# Mutational analysis of a minibinder against a DUF424 domain-containing protein

The target was the DUF424 domain-containing protein from a Thermoprotei archaeon.

Target sequence: MPSQPSNAGKDPQTKAKSEKLFFVKVHSHGADVVVAVCDRELLGKNFTEGDFVLEIREEFYGGKLATFDEVYELMRTATIVNVIGEKIVGELVRRKIIEEEALIHICGIPHVQIITV

Starting binder sequence: MILVNIIIRESSPEIARPLLRIFRKLIRSISEGGDPEAIYNILPELISAVRDEDNEVLRRLARRLKLLFRLLQFFGIVYRRRRRRR

Co-folded model of the target and the binder:
């Protein structure tokens, strides 16, 4: 007999992970597919720290609202992924998709890019 | 200095390790200079150092790095280092 789905008796923590917490936008540039992801609350904000400026522009990140699973499916097909935000980066680290050592922080906000070769 | 952290996913593990060392040097050089066109200064040296079947991998990486840096400059996160002209 096949095994049952592991989430059949769901707890509240599992339901919270299905929330639409992220903006994701797909950009096509010839043979490249660029997926830009940010935490929902970051869209449209600007931050400065010393000589560094962090802009979360709607033109680049302002696509659809999505759950983590929806974001991850888009990331799998992309040739370039740009990710910014404590929540999205935290999920990628928790799921061991990226290593914590791969992060940098600007204005306390983690940021990473992934290129497929 | 541009603060950029990039993870490179390999599609071919047998090719990846020697290329990753070369690519990390390339990425560091571009990040320090802030000019995506700098990739073209290094790319001929990299191509001459690998077998012909690996050239397409290098060209793909170079194209994607240039695109990423353009997008970061125009649509995405902007990193600036203030320079003094004296």
């Amino acid at each position: 007999m096949p095994s049952q789905p592991s989430n059949a008796g769901k707890d509240p923590q599992t339901k919270a992970k299905s929330e639409k917490l992220f903006f994701v936008k797909v950009h096509s540039h010839g043979a490249d597919v660029v997926v830009a992801v940010c935490d929902r609350e970051l869209l449209g904000k600007n931050f400065t720290e010393g000589d560094f400026v962090l802009e979360i522009r709607e033109e680049f990140y302002g696509g659809k609202l999505a759950t983590f699973d929806e974001v991850y499916e888009l990331m799998r097909t992309a040739t370039i992924v740009n990710v910014i935000g404590e929540k999205i980066v935290g999920e990628l680290v928790r799921r061991k998709i990226i290593e914590e050592e791969a992060l940098i922080h600007i204005c306390g906000i983690p940021h990473v890019q992934i290129i497929t070769v | 200095m541009i603060l950029v952290n990039i993870i490179i996913r390999e599609s071919s593990p047998e090719i990846a390790r020697p290329l990753l060392r070369i690519f990390r040097k390339l990425i560091r050089s571009i990040s320090e200079g802030g000019d995506p066109e700098a990739i073209y200064n290094i790319l001929p040296e990299l191509i001459s150092a690998v077998r012909d079947e690996d050239n397409e991998v290098l060209r793909r990486l170079a194209r994607r790095l240039k695109l990423l840096f353009r997008l970061l400059q125009f649509f995405g996160i902007v990193y600036r280092r203030r320079r003094r002209r004296r």

All structures and outcomes described here were predicted by computation, and none was checked by experiment.

(1) The mutations R63M, L67Y and F74I, all in the binder's third helix, were together expected to hurt. Originally, R63 formed a salt bridge with target D32, L67 lay against target H29, D32 and I80, and the backbone of F74 hydrogen-bonded to target R57. The variant could not be placed reliably on the target, so its contacts were unknown. Loss of the charge pair or crowding by tyrosine may have contributed. The starting sequence remained the working design.

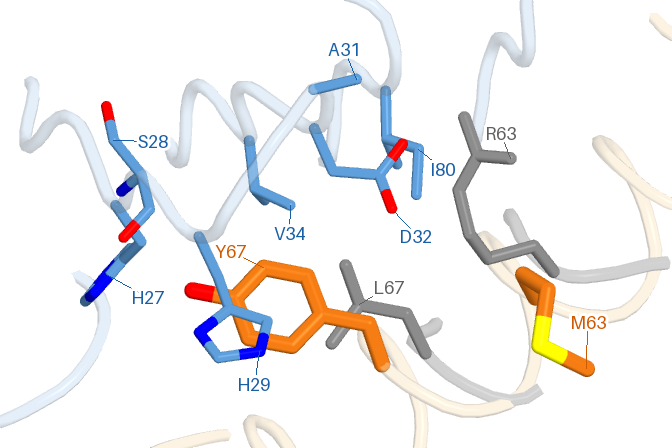
Binder mutations L67Y and R63M, with old side chains in gray, new ones in orange, and target residues including H29, D32 and I80 in blue. The close-ups each come from a single predicted structure, whose polar contacts are dashed; only those that persist from model to model count as bonds in the text.

(2) R64P was expected to hurt severely. From the third helix, R64 had paired with target D32, rested against target T79, I80 and I115, and hydrogen-bonded to the backbone of target T116. No dependable binding arrangement emerged for the variant. Proline can supply neither polar interaction and probably also distorted the helix. The mutation was dropped.

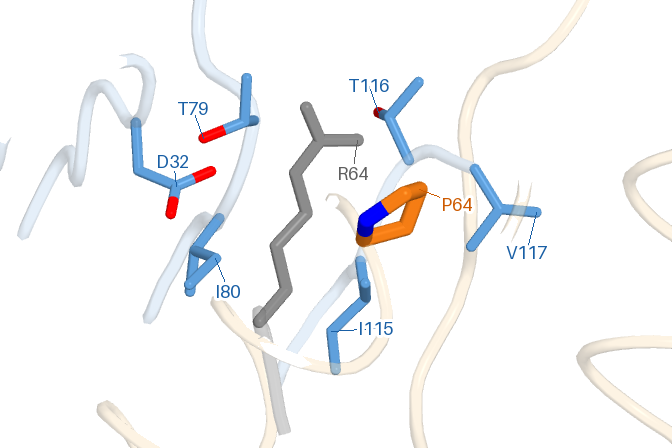
R64P near target D32, I80 and T116, with the variant overlaid on the earlier design's pose.

(3) L67N was expected to hurt and was not kept. The leucine had covered target I80 and the neighboring H29 and D32, whereas the variant's position on the target was uncertain. A small polar amide was presumably a poor replacement for hydrocarbon against this partly nonpolar strand surface.

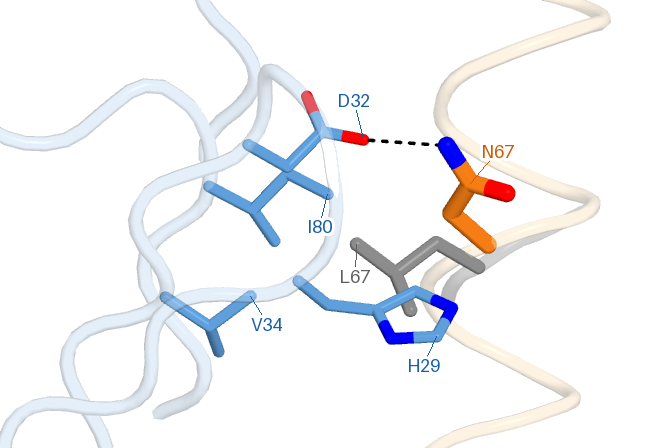
L67N beside target H29, D32, V34 and I80.

(4) On its own, R64M was expected to hurt, and it left the modelled complex poorly defined. Methionine suits a helix and resembles the aliphatic stem of arginine, but cannot reproduce its bonds to target D32 and T116. This suggested that the charged tip of R64 mattered, and arginine was retained.

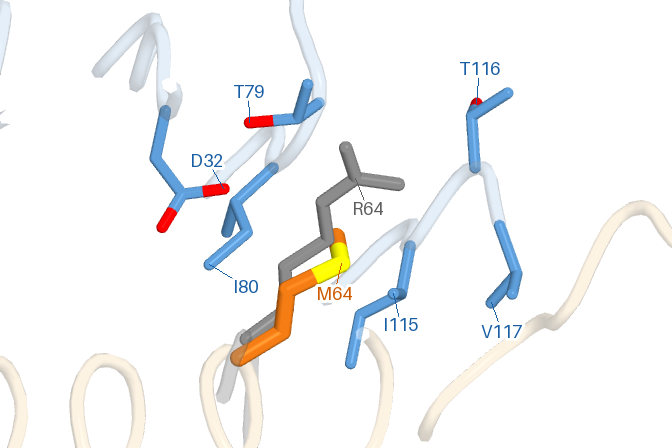
R64M among target D32, T79, I80, I115 and T116.

(5) The combination of L3P, L61F and G76K was expected to help greatly. In the binder's N-terminal loop, P3 met target F52 and I106, as leucine had. In the third helix, F61 brought a larger hydrophobic group to the same partners as before, target I115 and V117. Loop residue G76 had only grazed target E55, whereas K76 lay against it and formed a backbone hydrogen bond with it.

Elsewhere, binder R9 gained hydrogen bonds to the backbone of target M75 and A78, and binder E10 reached target T116, while binder N5 lost its packing with target A102 and its backbone pairing with target Q113. A stiffer loop, fuller hydrophobic packing or the new backbone bond could each have contributed. All three mutations entered the working design.

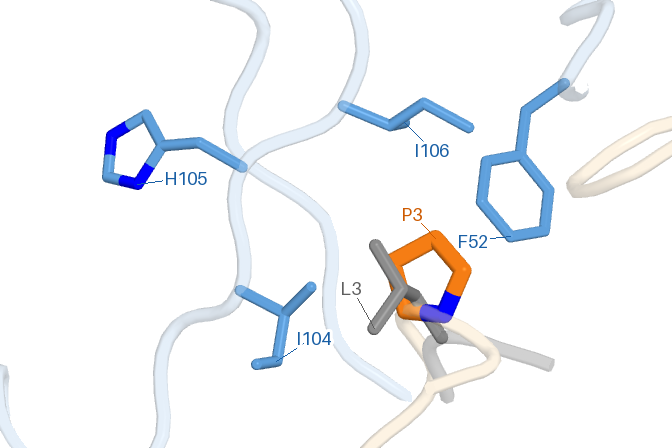
L3P next to target F52, I104 and I106.

(6) The reversion P3L was expected to hurt. Proline had touched both target F52 and I106, but the restored leucine reached only F52, and contacts shifted around binder residues 75 to 79. Because leucine had reached both partners in the starting design, proline's advantage may have come from restraining the loop more than from side-chain fit. P3 stayed.

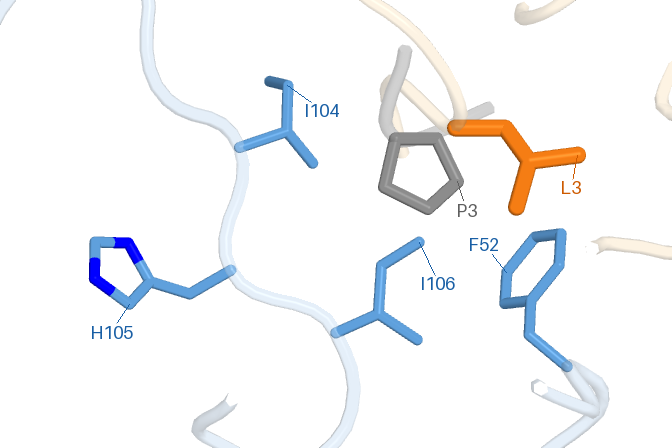
P3L alongside target F52, I104 and I106.

(7) A charge reversal in the binder's first strand, R9E, was expected to hurt. Glutamate preserved the backbone pairing with target I115 and V117 and still touched target I114. However, the hydrogen bonds to target M75, A78 and T116 disappeared. Arginine can donate hydrogen bonds to backbone carbonyls, such as those near the end of the target helix containing M75, and the inability of glutamate to do so probably explained the result. R9 was kept.

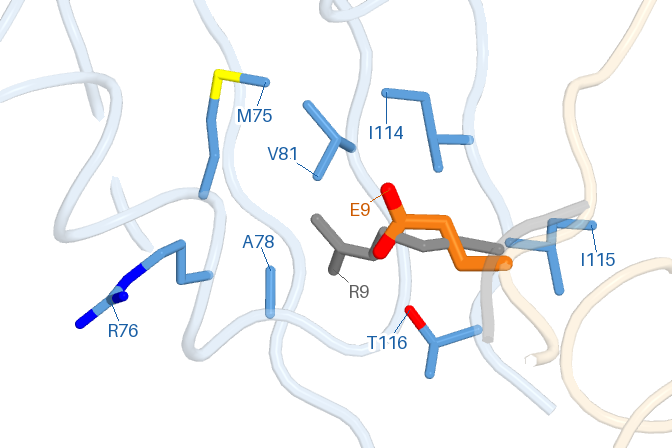
R9E with target M75, A78, I114 and T116.

(8) F74T, late in the third helix, was expected to help. Neither residue made a consistent contact with the target, so direct contacts did not explain the gain. Elsewhere, binder N5 recovered its backbone pairing with target Q113. Binder F75 exchanged packing against target R57 for a backbone hydrogen bond to it, and binder K76 moved its packing from target E55 to R57. Removing an unused aromatic ring may have let this segment settle differently. The working design acquired T74.

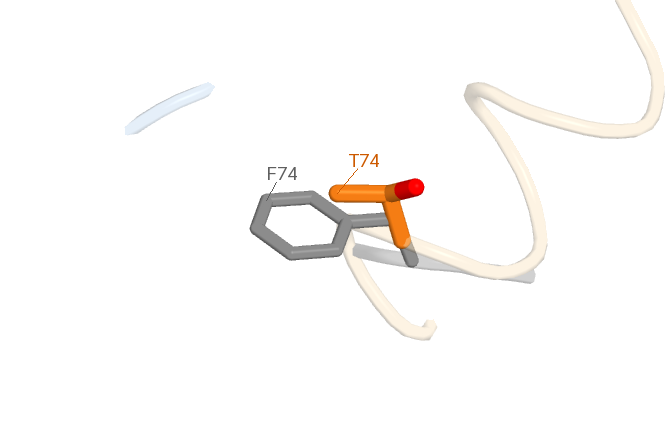
F74T on the binder, with no target residue near enough to be drawn.

(9) Together, N5Q, R64K and L68I were expected to hurt substantially. In the first strand, Q5 kept the hydrogen bonds of asparagine and added one to the backbone of target I104. In the third helix, I68 reached target I80 as well as Q113. K64 preserved the packing of arginine but lost its bonds to target D32 and T116, and binder I7 slipped off target A102 and I114. These losses may have outweighed the gains, although no single mutation could be blamed. None was adopted.

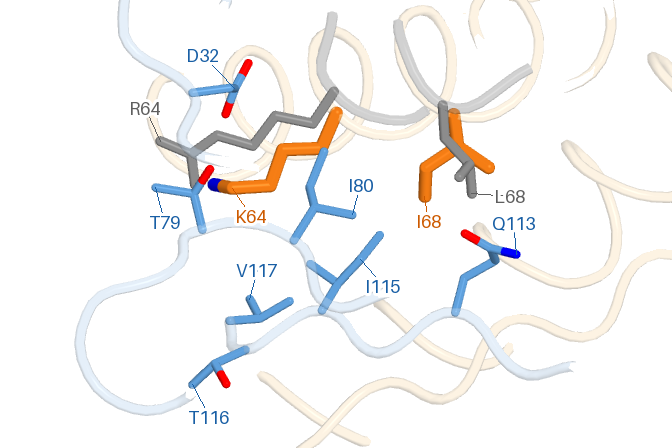
R64K and L68I near target D32, I80, Q113 and T116.

(10) Taken alone, L68I was expected to hurt, though less than the preceding triple mutation. Leucine had touched target Q113, while isoleucine also touched target I80 and I115, so the contacts did not account for the decline. One possibility was that a β-branched side chain sat less comfortably in the helix. The working design kept L68.

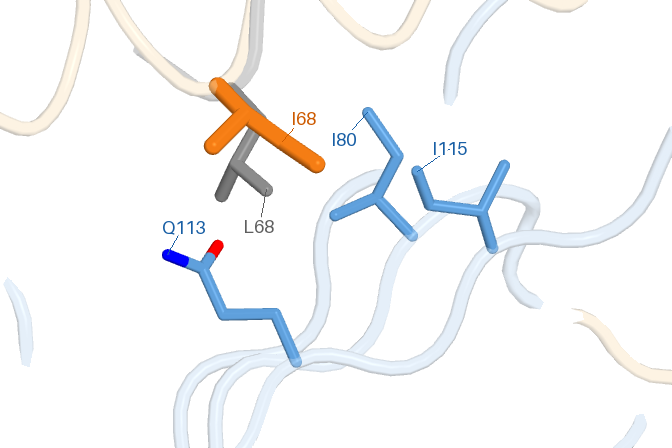
L68I against target I80, Q113 and I115.

(11) A design carrying P44R, L68I and F75I was expected to hurt badly. Position 44, in the binder's second helix, had no lasting target contact with either residue, and I68 made the same contacts as in design 10. At the end of the third helix, F75 had lain against target E59 and F60. I75 instead met target Y61, and its backbone bond moved from target R57 to E55. This rearrangement may have added to the cost of L68I, and the design was discarded.

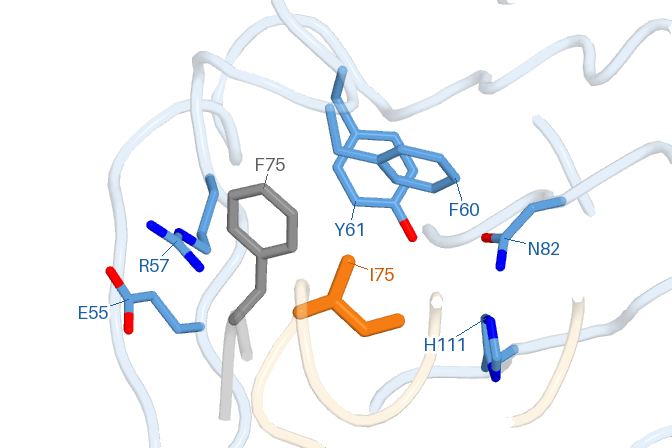
F75I near target E55, R57, F60 and Y61, with the old binder overlaid on the new pose.

(12) R64K, L67I and L71H, along one face of the third helix, were jointly expected to hurt. Here K64 held the salt bridge with target D32 but lacked the hydrogen bond to target T116. I67 kept the partners of leucine. H71 gave up target V34, stayed against target F60, and gained target H27 and a hydrogen bond to target H29. Binder I8 and V57 both lost target V117. The new polar contact apparently did not repay these losses, and the working design was unchanged.

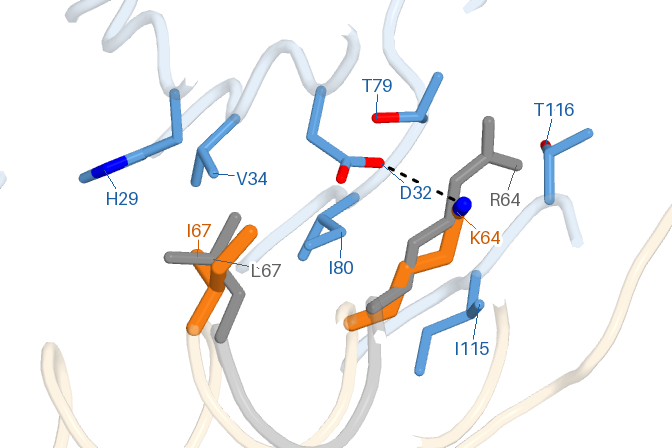
R64K and L67I beside target H29, D32, I80 and T116.

(13) M1L, N5E and F75I were expected to hurt considerably as a set. The binder's first residue only brushed target F52 in either form. E5 kept a backbone hydrogen bond to target Q113 but lost target A102 and I104. I75 left target R57, E59 and F60 for target F52 and I106, while binder I77 lost its hold on target E55 and F60. As in design 11, this hinted that the F75 ring helped position the following loop. The set was rejected.

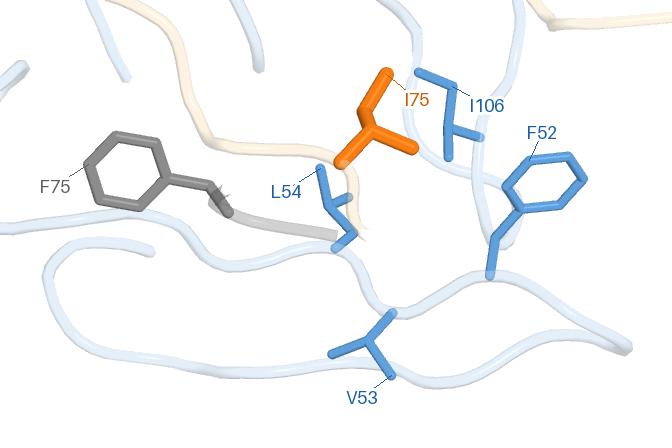
F75I near target F52, L54 and I106, with the old binder superimposed on the new pose.

(14) Combining M1I, L65V and R81V was expected to hurt markedly. Position 1 again made little contact. In the third helix, the shorter V65 scarcely reached target I115, which leucine had covered, and binder F61 lost that residue too. In the C-terminal tail, V81 kept its backbone pairing with target D51 but no longer touched target V53. Thinner hydrophobic cover of target I115 was a plausible cause, though it was not isolated. These mutations were not carried forward.

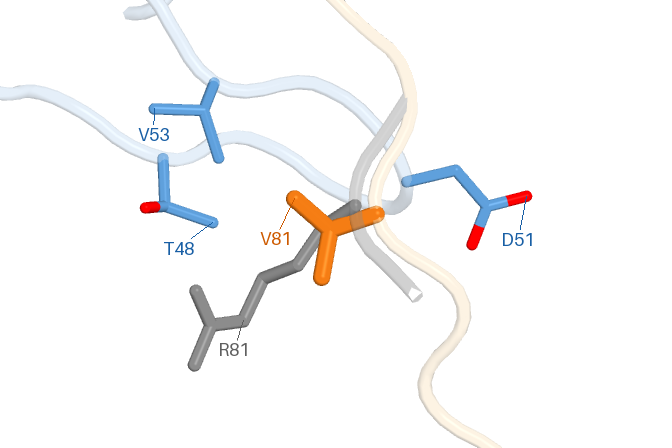
R81V next to target T48, D51 and V53.

(15) N5F, R64N and R80K were expected to hurt strongly. F5 settled against target I98 and A102 at the expense of the hydrogen bonds to target A102 and Q113, and nearby binder I7 lost target A102 and V112. N64 still bonded to target T116 but had no charge to pair with target D32. In the binder's second strand, K80 touched target D51 without the former salt bridge. Disturbed strand pairing and lost charge pairs probably both counted, and the working design stood.

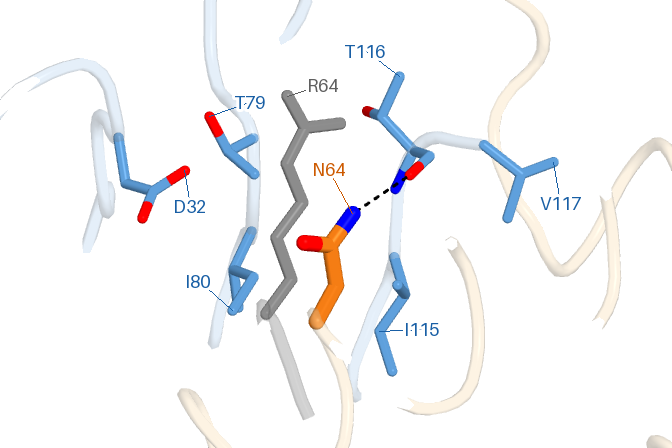
R64N among target D32, I80, I115 and T116.

(16) The mutations R9H, F75M and R83Q were expected to hurt a great deal. Like glutamate in design 7, H9 maintained the strand pairing but lost the hydrogen bonds to target M75, A78 and T116, presumably because it was too short. M75 retained target F60 but not R57 or E59. Tail position 83 had no stable contact before or after, making the other two mutations the likelier causes. All three were set aside.

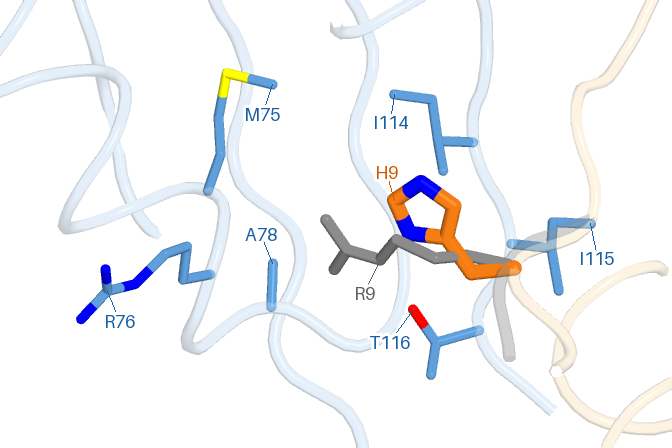
R9H with target M75, A78, I114 and T116.

(17) L19A, R64Y and L67Y were together expected to hurt severely. L19, in the binder's first helix, had touched target V117, while R64 and L67 had shared the surface around target D32 and I80. The variant had no trustworthy placement from which to read new contacts. Two tyrosines may have crowded that surface while removing a salt bridge, and alanine may have left a cavity. The design was not adopted.

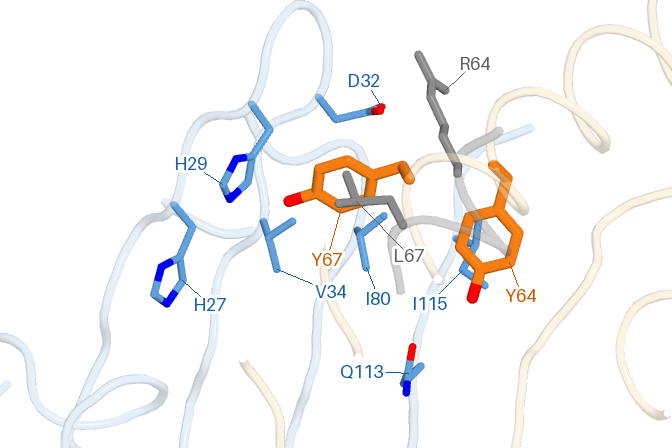
R64Y and L67Y near target H29, D32, I80 and I115.

The best design overall was design 8, which carried L3P, L61F, F74T and G76K. It was predicted to be far better than the starting design, and its interface was modelled with confidence.

Final binder sequence: MIPVNIIIRESSPEIARPLLRIFRKLIRSISEGGDPEAIYNILPELISAVRDEDNEVLRRFARRLKLLFRLLQTFKIVYRRRRRRR

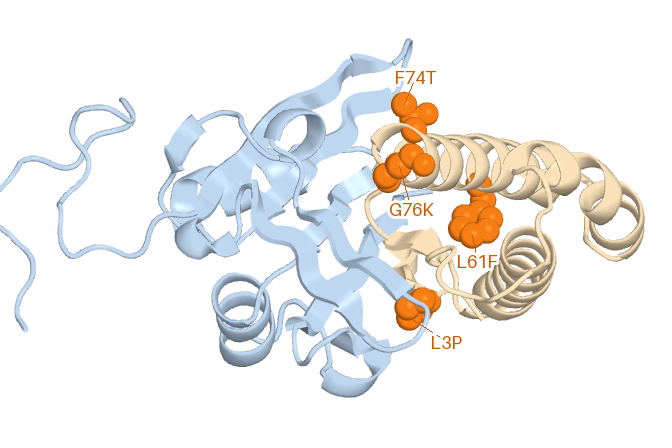
The final complex, with the target in pale blue, the binder in pale orange and the side chains that differ from the start as orange spheres.

Overall, the predictions favored a binder that paired its backbone with two target strands: binder residues 5 to 9 along target Q113 to V117, and binder residues 77 to 81 along target D51 to E55. Hydrophobic side chains supported these pairings. Binder I7 lay against target I98, A102, V112 and I114, and binder F61 and L65 covered target I115. Leucine was preferred at binder positions 67 and 68, and proline at position 3 beside target F52 and I106. Arginine was favored at position 9, where it reached the target backbone at M75 and A78, and at position 64, where it combined packing, a salt bridge to target D32 and a hydrogen bond to target T116. Threonine was preferred to phenylalanine at position 74, just outside the contact surface.

The predictions disfavored replacing either arginine, placing proline at position 64, or introducing asparagine at 67 or isoleucine at 68. With less certainty, since the evidence came from combined mutations, they also favored keeping a small amide at position 5, a full-length leucine at 65 and an aromatic ring at 75 against target F60, and avoiding tyrosine beside target D32.